# Substitutions in a nanobody against a GST N-terminal domain

The target is the GST N-terminal domain of the glutathione S-transferase domain-containing protein DDB_G0274223 from Dictyostelium discoideum.

Target sequence: KVDYIFYTNNTPNTYKIKLILLELEKKHSITFESRYINITKKENYSDEFVKINPNKKVPAIVDQTGEKPFVVFESVSILIYLAQKYNTFL

Starting nanobody, numbered sequentially along the chain: QLQLVESGGGLVQAGGSLRLSCTASGSADDMGWFRQGPGKEREFVAVINLKNGKTYYVDSVKGRFTISRDNAKNTLYLQMNSLKSEDTAVYYCAAFATYGNVYNAYWGKGTRVTVSS

The two are predicted to dock like this:
């Protein structure tokens, strides 16, 4: 079980989030797994993804470090959430 | 729906000061300031955690800007000192609030700051 699941469509606007997760992996020994969501094939509308993120948007992360999965979506929210949690510069 | 209203923007000479205010209609986990300069993407300026008071700033404003809050007035402030022309931007108040198990962002309409040389 990884600490974070990162749902991404591998576009430039998601790149900063991956870089931050890689830095957290290095500095804070967190683990994460990237999961590709193909927007062209409308995978963001699948029943499976909509259960995770009702807004059907990528990027999103699932924080699994607590008792229950905690969802953060939209790139700015993800950046602020991780920065505050790990005291990591944006 | 959480609503945010900014004020305090204006025209100021380089080296001068301004204080921005943002009044929120409800509670949040974190609040912060972002800005968008001419032809640029919106960038992070400062954030404060509303429970523990921890603050975080982009390097370019450290020592010049101070984020603070007044819990009684439900108001966020950004004290901006030693202003430079590069600080010219529309400044946006943001609130980050948890509903259920989801963390999301809410934005104000922005207030314009112009720093003249």
């Amino acid at each position: 079980k990884v600490d974070y699941i990162f749902y991404t469509n591998n576009t430039p606007n998601t790149y900063k989030i991956k870089l931050i997760l890689l830095e957290l992996e290095k500095k804070h020994s967190i683990t994460f797994e990237s999961r590709y969501i193909n927007i062209t094939k409308k995978e963001n509308y699948s029943d499976e993804f909509v259960k995770i993120n009702p807004n059907k948007k990528v990027p999103a992360i699932v924080d699994q470090t607590g008792e229950k999965p905690f969802v953060v979506f939209e790139s700015v929210s993800i950046l602020i959430y991780l920065a505050q949690k790990y005291n990591t510069f944006l | 729906q959480l609503q945010l209203v900014e004020s305090g923007g204006g025209l100021v000479q380089a080296g001068g000061s301004l204080r921005l205010s943002c009044t929120a209609s409800g509670s949040a986990d974190d609040m912060g300031w972002f800005r968008q300069g001419p032809g640029k993407e919106r960038e992070f300026v400062a954030v404060i955690n509303l429970k523990n008071g921890k603050t975080y700033y982009v390097d370019s404003v450290k020592g010049r800007f101070t984020i603070s809050r007044d819990n009684a007035k439900n108001t966020l402030y950004l004290q901006m000192n030693s202003l430079k022309s590069e600080d010219t931007a529309v400044y946006y108040c943001a609130a980050f609030a948890t509903y259920g198990n989801v963390y999301n962002a809410y934005w104000g309409k922005g207030t314009r700051v112009t720093v003249s040389s």

All structures and changes in binding described here come from a computational assessment of predicted interfaces, not from measurement.

## Trial 1: Ile48 to Ser and Asn101 to Trp

Changing the binder's Ile48 to Ser and Asn101 to Trp is predicted to impair binding. In the starting design, Ile48 only grazes target Gln84, while Asn101 hydrogen-bonds to the backbone of target Pro69 and pairs its own backbone with that of target Val71. The variant cannot be placed reliably on the target, and the effects of its two substitutions cannot be separated. The starting design remains the parent, the best design so far and the basis for the next trial.

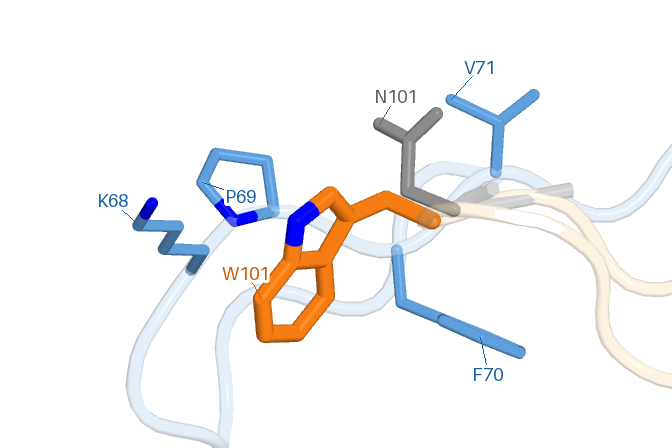
Asn101 to Trp, with the old side chain in gray, the new one in orange, and target Lys68, Pro69, Phe70 and Val71 in blue. Dashes in these pictures mark polar contacts in a single prediction; the discussion ignores those that don't recur across predictions.

## Trial 2: Tyr56 to Val and Tyr103 to Phe

With Tyr56 to Val and Tyr103 to Phe, predicted affinity falls sharply. The parent's Tyr56 lies against target Asn87, Thr88 and Phe89 and hydrogen-bonds to the Thr88 backbone. Its Tyr103 nestles among target Phe70, Val72, Ser77 and Tyr81. One substitution removes an aromatic ring and both remove a hydroxyl, so either could be costly. No dependable binding mode emerges, and both tyrosines stay.

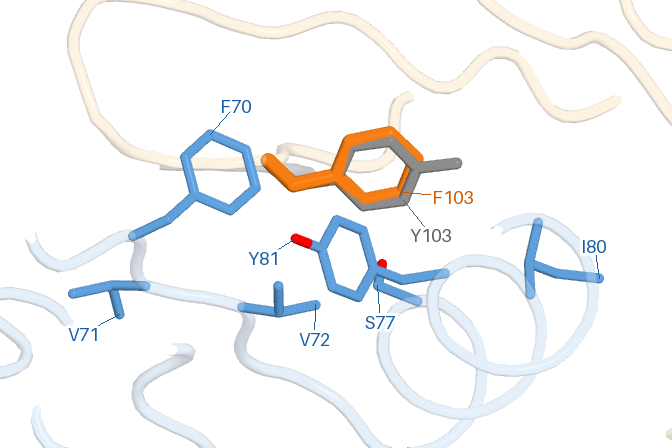
Tyr103 to Phe, with target Phe70, Val72, Ser77 and Tyr81.

## Trial 3: Lys54 to Asn and Asn101 to Tyr

Lys54 to Asn together with Asn101 to Tyr leaves predicted binding about the same. Either residue at binder position 54 merely brushes target Gln84 and Asn87. Tyr101 keeps the backbone pairing with target Val71, but exchanges the hydrogen bond to Pro69 for packing against Lys68 and Phe70. Gains and losses may roughly cancel, and the parent is retained.

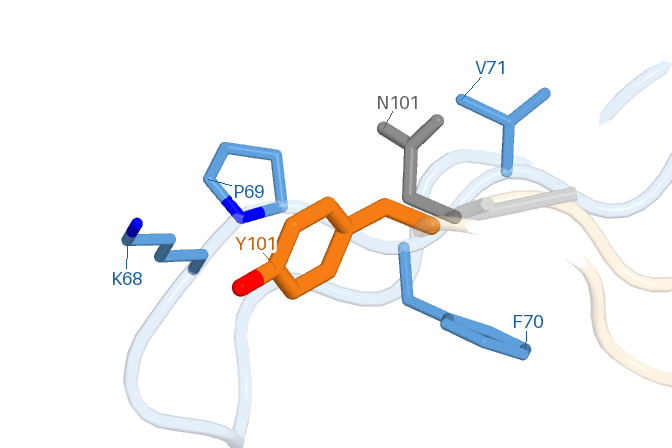
Asn101 to Tyr, beside target Lys68, Pro69, Phe70 and Val71.

## Trial 4: Lys54 to Tyr and Asn101 to Trp

The variant carrying Lys54 to Tyr and Asn101 to Trp is predicted to bind far worse and is discarded. Its position on the target is uncertain, so the fate of the parent's hydrogen bonds to target Pro69 and Val71 is unknown. Trp101 now appears in two unfavorable pairs, which suggests that its large indole fits poorly, although neither trial isolates it.

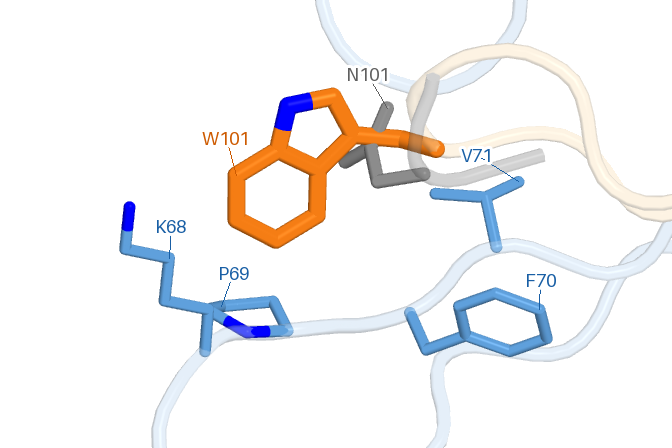
Asn101 to Trp, overlaid on the parent's pose, with target Lys68 through Val71.

## Trial 5: Phe96 to Val and Asn104 to Tyr

Phe96 to Val and Asn104 to Tyr are predicted to diminish binding greatly. The parent's Phe96 covers Val76, Ser77 and Ile80 on a target helix, whereas Asn104 hardly reaches target Phe73 and Ser77. Valine is probably too short to cover the same patch, but the variant has no reliable placement and Tyr104 may share the blame. Neither substitution is kept.

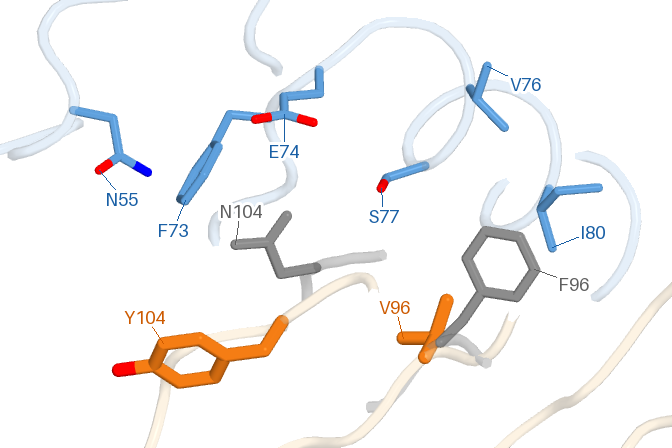
Phe96 to Val and Asn104 to Tyr, overlaid on the parent's pose, with target Phe73, Val76, Ser77 and Ile80.

## Trial 6: Asn101 to Gly

Predicted affinity drops steeply with Asn101 to Gly alone, so the parent stands. Glycine has no side chain with which to bond to the backbone of target Pro69, and it gives the binder's loop more freedom. The variant finds no well-defined pose. A reasonable inference is that this particular parent depends on Asn101 to hold the loop beside target Val71.

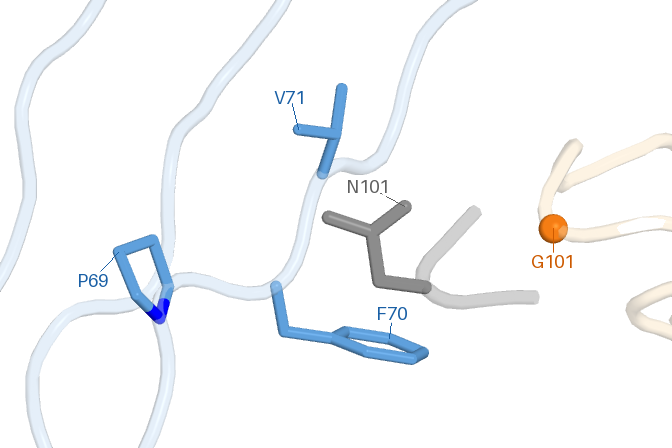
Asn101 to Gly, overlaid on the parent's pose, with target Pro69, Phe70 and Val71.

## Trial 7: Asn104 to Gln

Asn104 to Gln is predicted to improve binding, and the variant becomes the parent. Glutamine keeps the amide and adds a methylene, apparently enough to turn a glancing contact with target Phe73 into real packing. The interface also adjusts elsewhere: binder Phe44 shifts from target Leu90 to Phe89, and binder Tyr56 leaves target Thr88 to hydrogen-bond with Asn87.

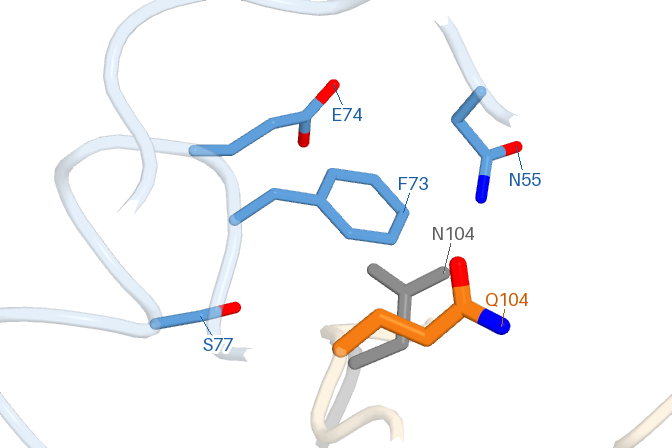
Asn104 to Gln, with target Asn55, Phe73, Glu74 and Ser77.

## Trial 8: Lys54 to Gln and Tyr103 to Gln

Combining Lys54 to Gln with Tyr103 to Gln is predicted to impair binding severely, and the pair is dropped. The parent's Lys54 only skims target Asn87, but its Tyr103 rests against target Phe70, Val72, Ser77 and Tyr81, spanning strand and helix. A flexible amide is a poor replacement for that broad ring. This makes position 103 the likelier cause, though the modelled complex is too uncertain to confirm it.

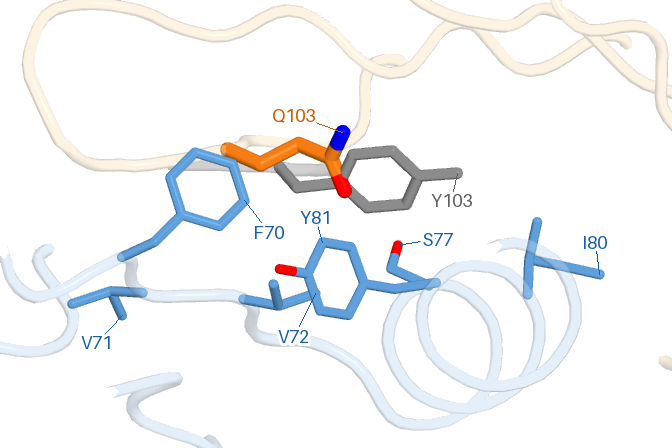
Tyr103 to Gln, with target Phe70, Val72, Ser77 and Tyr81.

## Trial 9: Asp30 to Phe and Asn49 to Gln

After Asp30 to Phe and Asn49 to Gln, the nanobody is predicted to bind worse. Both original residues hydrogen-bond to target Gln84. Phe30 instead packs against target Ile80 and Gln84, Gln49 makes no lasting contact, and binder Tyr56 loses its bond to target Asn87. The added nonpolar contact seems not to repay the lost polar ones, and the parent is unchanged.

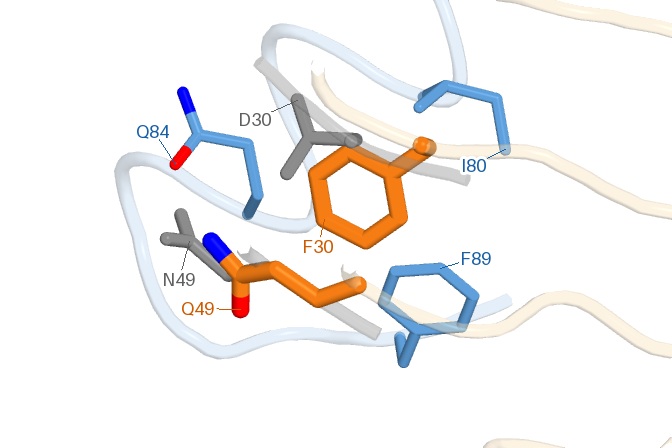
Asp30 to Phe and Asn49 to Gln, with target Ile80, Gln84 and Phe89.

## Trial 10: Ala28 to Ser and Ala105 to Pro

Predicted affinity rises with Ala28 to Ser and Ala105 to Pro, and both are carried forward. Binder position 28 has no persistent target contact before or after. Pro105 gives up alanine's backbone hydrogen bond to target Ser77 and leans on Glu74. Binder Tyr103 gains a backbone pairing with target Phe73, while binder Asn101 loses packing with target Phe70. Proline's rigid ring may set the loop along the target strand, although a contribution from Ser28 cannot be excluded.

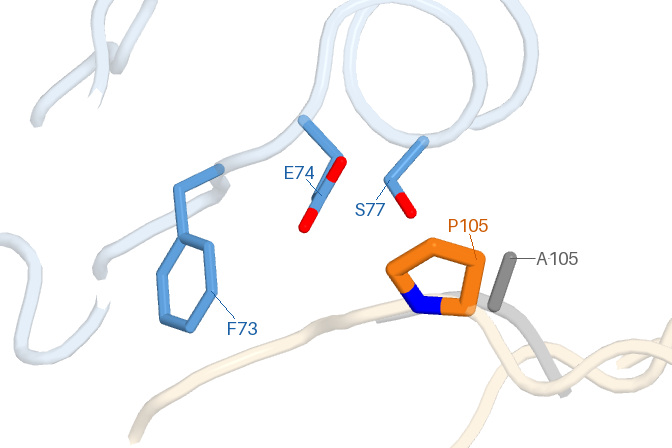
Ala105 to Pro, with target Phe73, Glu74 and Ser77.

## Trial 11: Pro105 to Leu

On its own, Pro105 to Leu is predicted to diminish binding. Leucine contacts target Val76 in place of Glu74, and the backbone pairing of binder Tyr103 with target Phe73 disappears. Binder Val47 and Asn49 also lose their respective interactions with target Phe89 and Gln84. This supports the idea that loop shape matters more here than hydrophobic bulk. Proline stays.

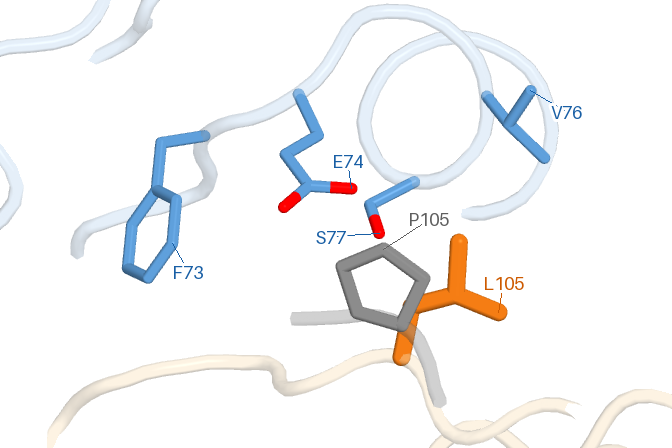
Pro105 to Leu, with target Phe73, Glu74, Val76 and Ser77.

## Trial 12: Asp30 to Ser and Asn101 to Gln

Asp30 to Ser and Asn101 to Gln are predicted to boost binding, giving a new parent. Ser30 preserves the hydrogen bond to target Gln84, so that bond needs no negative charge. The longer Gln101 keeps the bonds to target Pro69 and Val71 while adding packing against Lys68 and Phe70. Binder Pro105 also settles onto target Ser77, though binder Asn49 releases target Gln84. Either substitution could account for the gain.

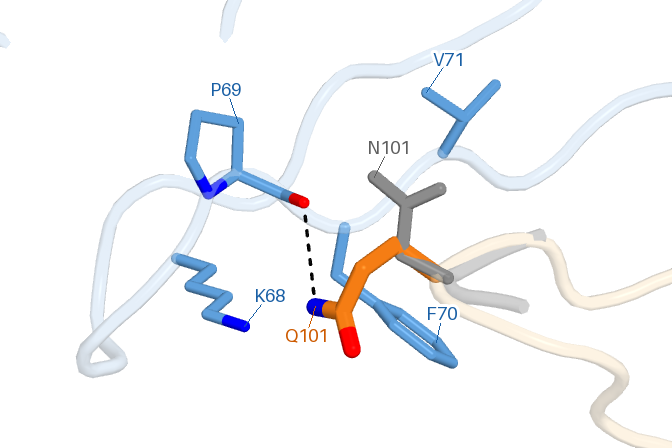
Asn101 to Gln, beside target Lys68, Pro69, Phe70 and Val71.

## Trial 13: Val47 to Gln

Val47 to Gln lowers predicted affinity and is not adopted. The valine, on the nanobody's framework face, meets the nonpolar side chains of target Ile80 and Phe89. Glutamine keeps only the Ile80 contact, and nearby binder Phe44 also parts from target Phe89. A polar amide appears ill suited to this hydrophobic cluster.

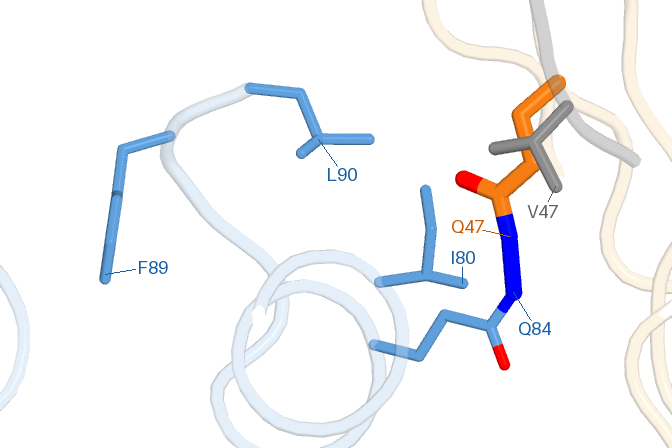
Val47 to Gln, with target Ile80, Gln84, Phe89 and Leu90.

## Trial 14: Gln101 to Tyr and Gln104 to Phe

With Gln101 to Tyr and Gln104 to Phe, the design is predicted to bind worse. Tyr101 retains the packing against target Lys68 and Phe70 and the pairing with Val71, but lacks the hydrogen bond to Pro69. Phe104 lies against target Phe73, as glutamine already does. Although binder Val102 gains contact with target Val71, the rings themselves find no new partners to offset the lost bond. The parent keeps both glutamines.

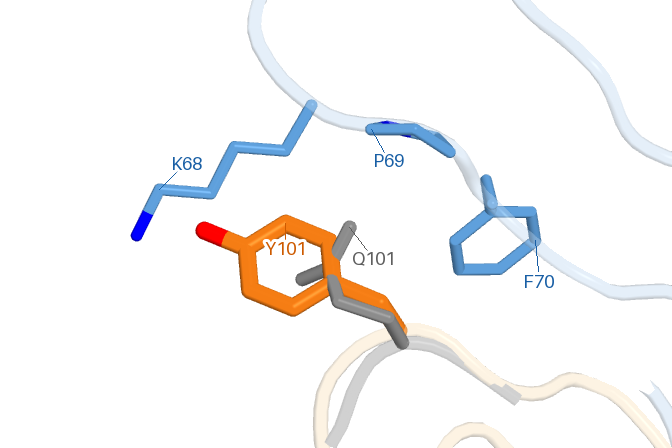
Gln101 to Tyr, with target Lys68, Pro69 and Phe70.

## Trial 15: Ser30 to Ala and Phe96 to Leu

A large fall in predicted affinity follows Ser30 to Ala and Phe96 to Leu. Alanine lacks the hydroxyl that serine offers target Gln84, and leucine lacks the flat ring that covers target Val76, Ser77 and Ile80. Either loss could matter, and no trustworthy pose is available to distinguish them. The variant is set aside.

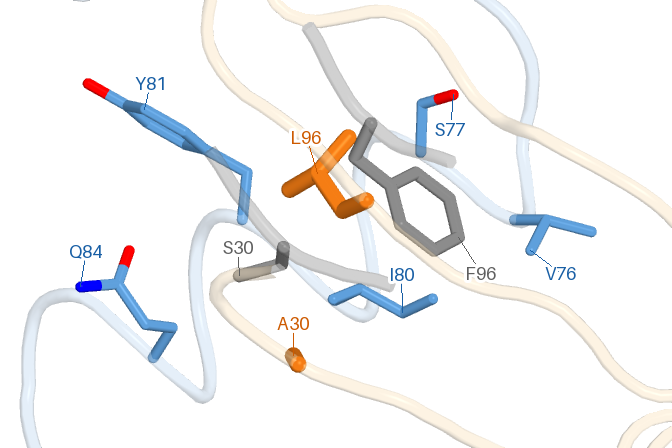
Phe96 to Leu and Ser30 to Ala, with target Val76, Ser77, Ile80 and Gln84.

## Trial 16: Val47 to Ser and Gln101 to Tyr

Val47 to Ser paired with Gln101 to Tyr is predicted to impair binding, leaving the parent in place. Ser47 forfeits valine's packing with target Ile80 and Phe89 and only grazes Ile80 and Gln84. Tyr101 again lacks the bond to target Pro69. New contact between binder Tyr56 and target Gln84 apparently does not compensate, consistent with a preference for a nonpolar residue at position 47.

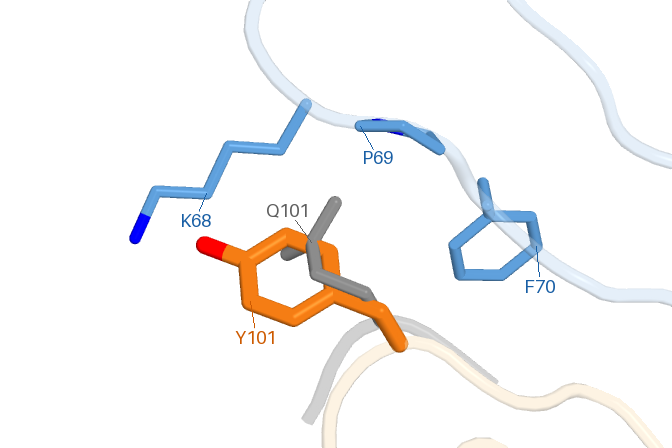
Gln101 to Tyr, beside target Lys68, Pro69 and Phe70.

## Trial 17: Tyr56 to Phe and Phe96 to Ile

The nanobody with Tyr56 to Phe and Phe96 to Ile is predicted to bind much worse and is rejected. Phe56 touches target Asn87 and Phe89 but, without a hydroxyl, loses the hydrogen bond to Asn87. Ile96 keeps target Ile80 while losing Val76 and Ser77, and binder Val47 separates from target Phe89. Valine, leucine and isoleucine at position 96 have each accompanied a large loss, suggesting a need for the ring, though each comes with a second substitution.

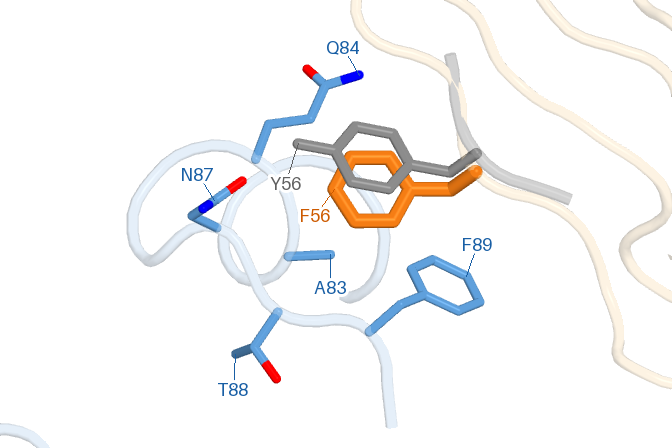
Tyr56 to Phe, with target Gln84, Asn87, Thr88 and Phe89.

## Trial 18: Thr55 to Lys and Gln101 to Gly

Thr55 to Lys and Gln101 to Gly are predicted to improve binding, and both enter the parent. Binder position 55 makes no sustained target contact in either form. Gly101 gives up the interactions with target Lys68, Pro69 and Phe70 and only brushes Val71, and binder Thr98 leaves target Phe70. In return, binder Val102 packs against target Val71 and binder Gln104 hydrogen-bonds to target Asn55.

These contacts do not fully explain the gain, and Lys55 may contribute indirectly. The contrast with trial 6 suggests that context matters: a loop now supported by Gln104 and Pro105 may be able to afford glycine's flexibility.

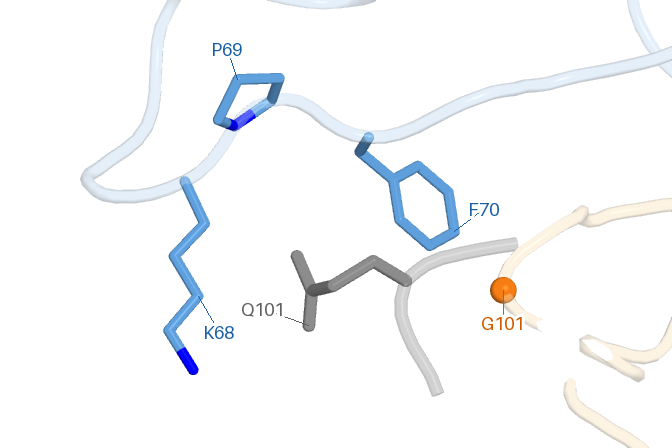
Gln101 to Gly, with target Lys68, Pro69 and Phe70.

## Trial 19: Val102 to His and Gln104 to Thr

Val102 to His and Gln104 to Thr are predicted to diminish binding greatly, so neither is kept. His102 meets target Val71 and Phe73 just as valine does. The shorter Thr104 loses the hydrogen bond to target Asn55 and scarcely reaches Phe73 and Ser77. Binder Tyr103 also loses its backbone pairing with target Phe73. These losses seem to outweigh new packing of binder Tyr56 and Thr98 against target Asn87 and Phe70, respectively, though either substitution may be responsible.

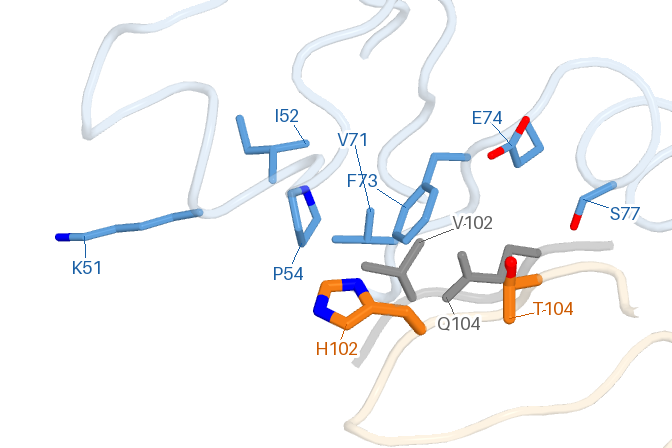
Val102 to His and Gln104 to Thr, with target Ile52, Val71, Phe73 and Ser77.

## The resulting design

The best design is the one from trial 18, which has a confidently modelled interface and is predicted to bind far better than the starting nanobody. It carries Ala28 to Ser, Asp30 to Ser, Thr55 to Lys, Asn101 to Gly (by way of Gln), Asn104 to Gln and Ala105 to Pro.

Final sequence: QLQLVESGGGLVQAGGSLRLSCTASGSSDSMGWFRQGPGKEREFVAVINLKNGKKYYVDSVKGRFTISRDNAKNTLYLQMNSLKSEDTAVYYCAAFATYGGVYQPYWGKGTRVTVSS

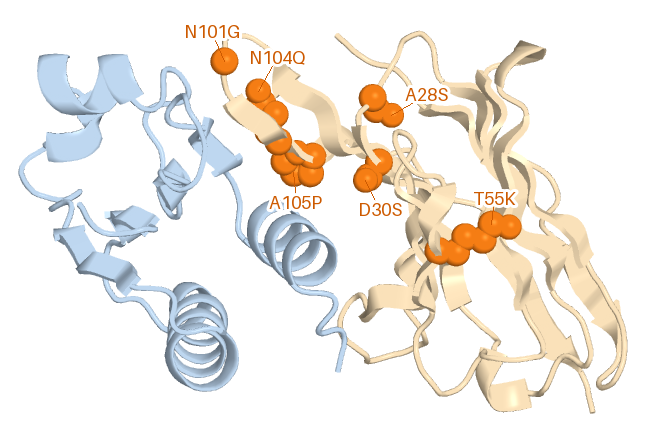
The whole final complex, with the target in pale blue, the binder in pale orange, and side chains that differ from the start as orange spheres.

## What this target wants from a binder

The predictions favor a hydrophobic, largely aromatic surface over target Val76, Ile80 and Phe89. Binder Phe96 and Val47 supply it, along with Phe34, Phe44 and Trp107, which no trial varies. At its edge, they favor hydrogen-bonding side chains: a small polar residue such as Ser30 for target Gln84, and Tyr56, whose ring meets target Phe89 while its hydroxyl can reach Asn87.

Along the target strand from Phe70 to Phe73, they favor a loop that pairs backbone to backbone, with binder Tyr103 bridging strand and helix and Val102 packed alongside. Gln104 offers an amide with enough reach for target Phe73 or Asn55, and Pro105 appears to hold the loop's shape. Position 101 depends on its surroundings, with glycine favored only in the later background and together with Lys55.

The predictions argue against polar residues at binder position 47 and leucine at 105. Less directly, because the evidence comes from paired substitutions, they also discourage aliphatic replacements for Phe96, the loss of Tyr56 or Tyr103, tryptophan at 101, and threonine or aromatic rings at 104.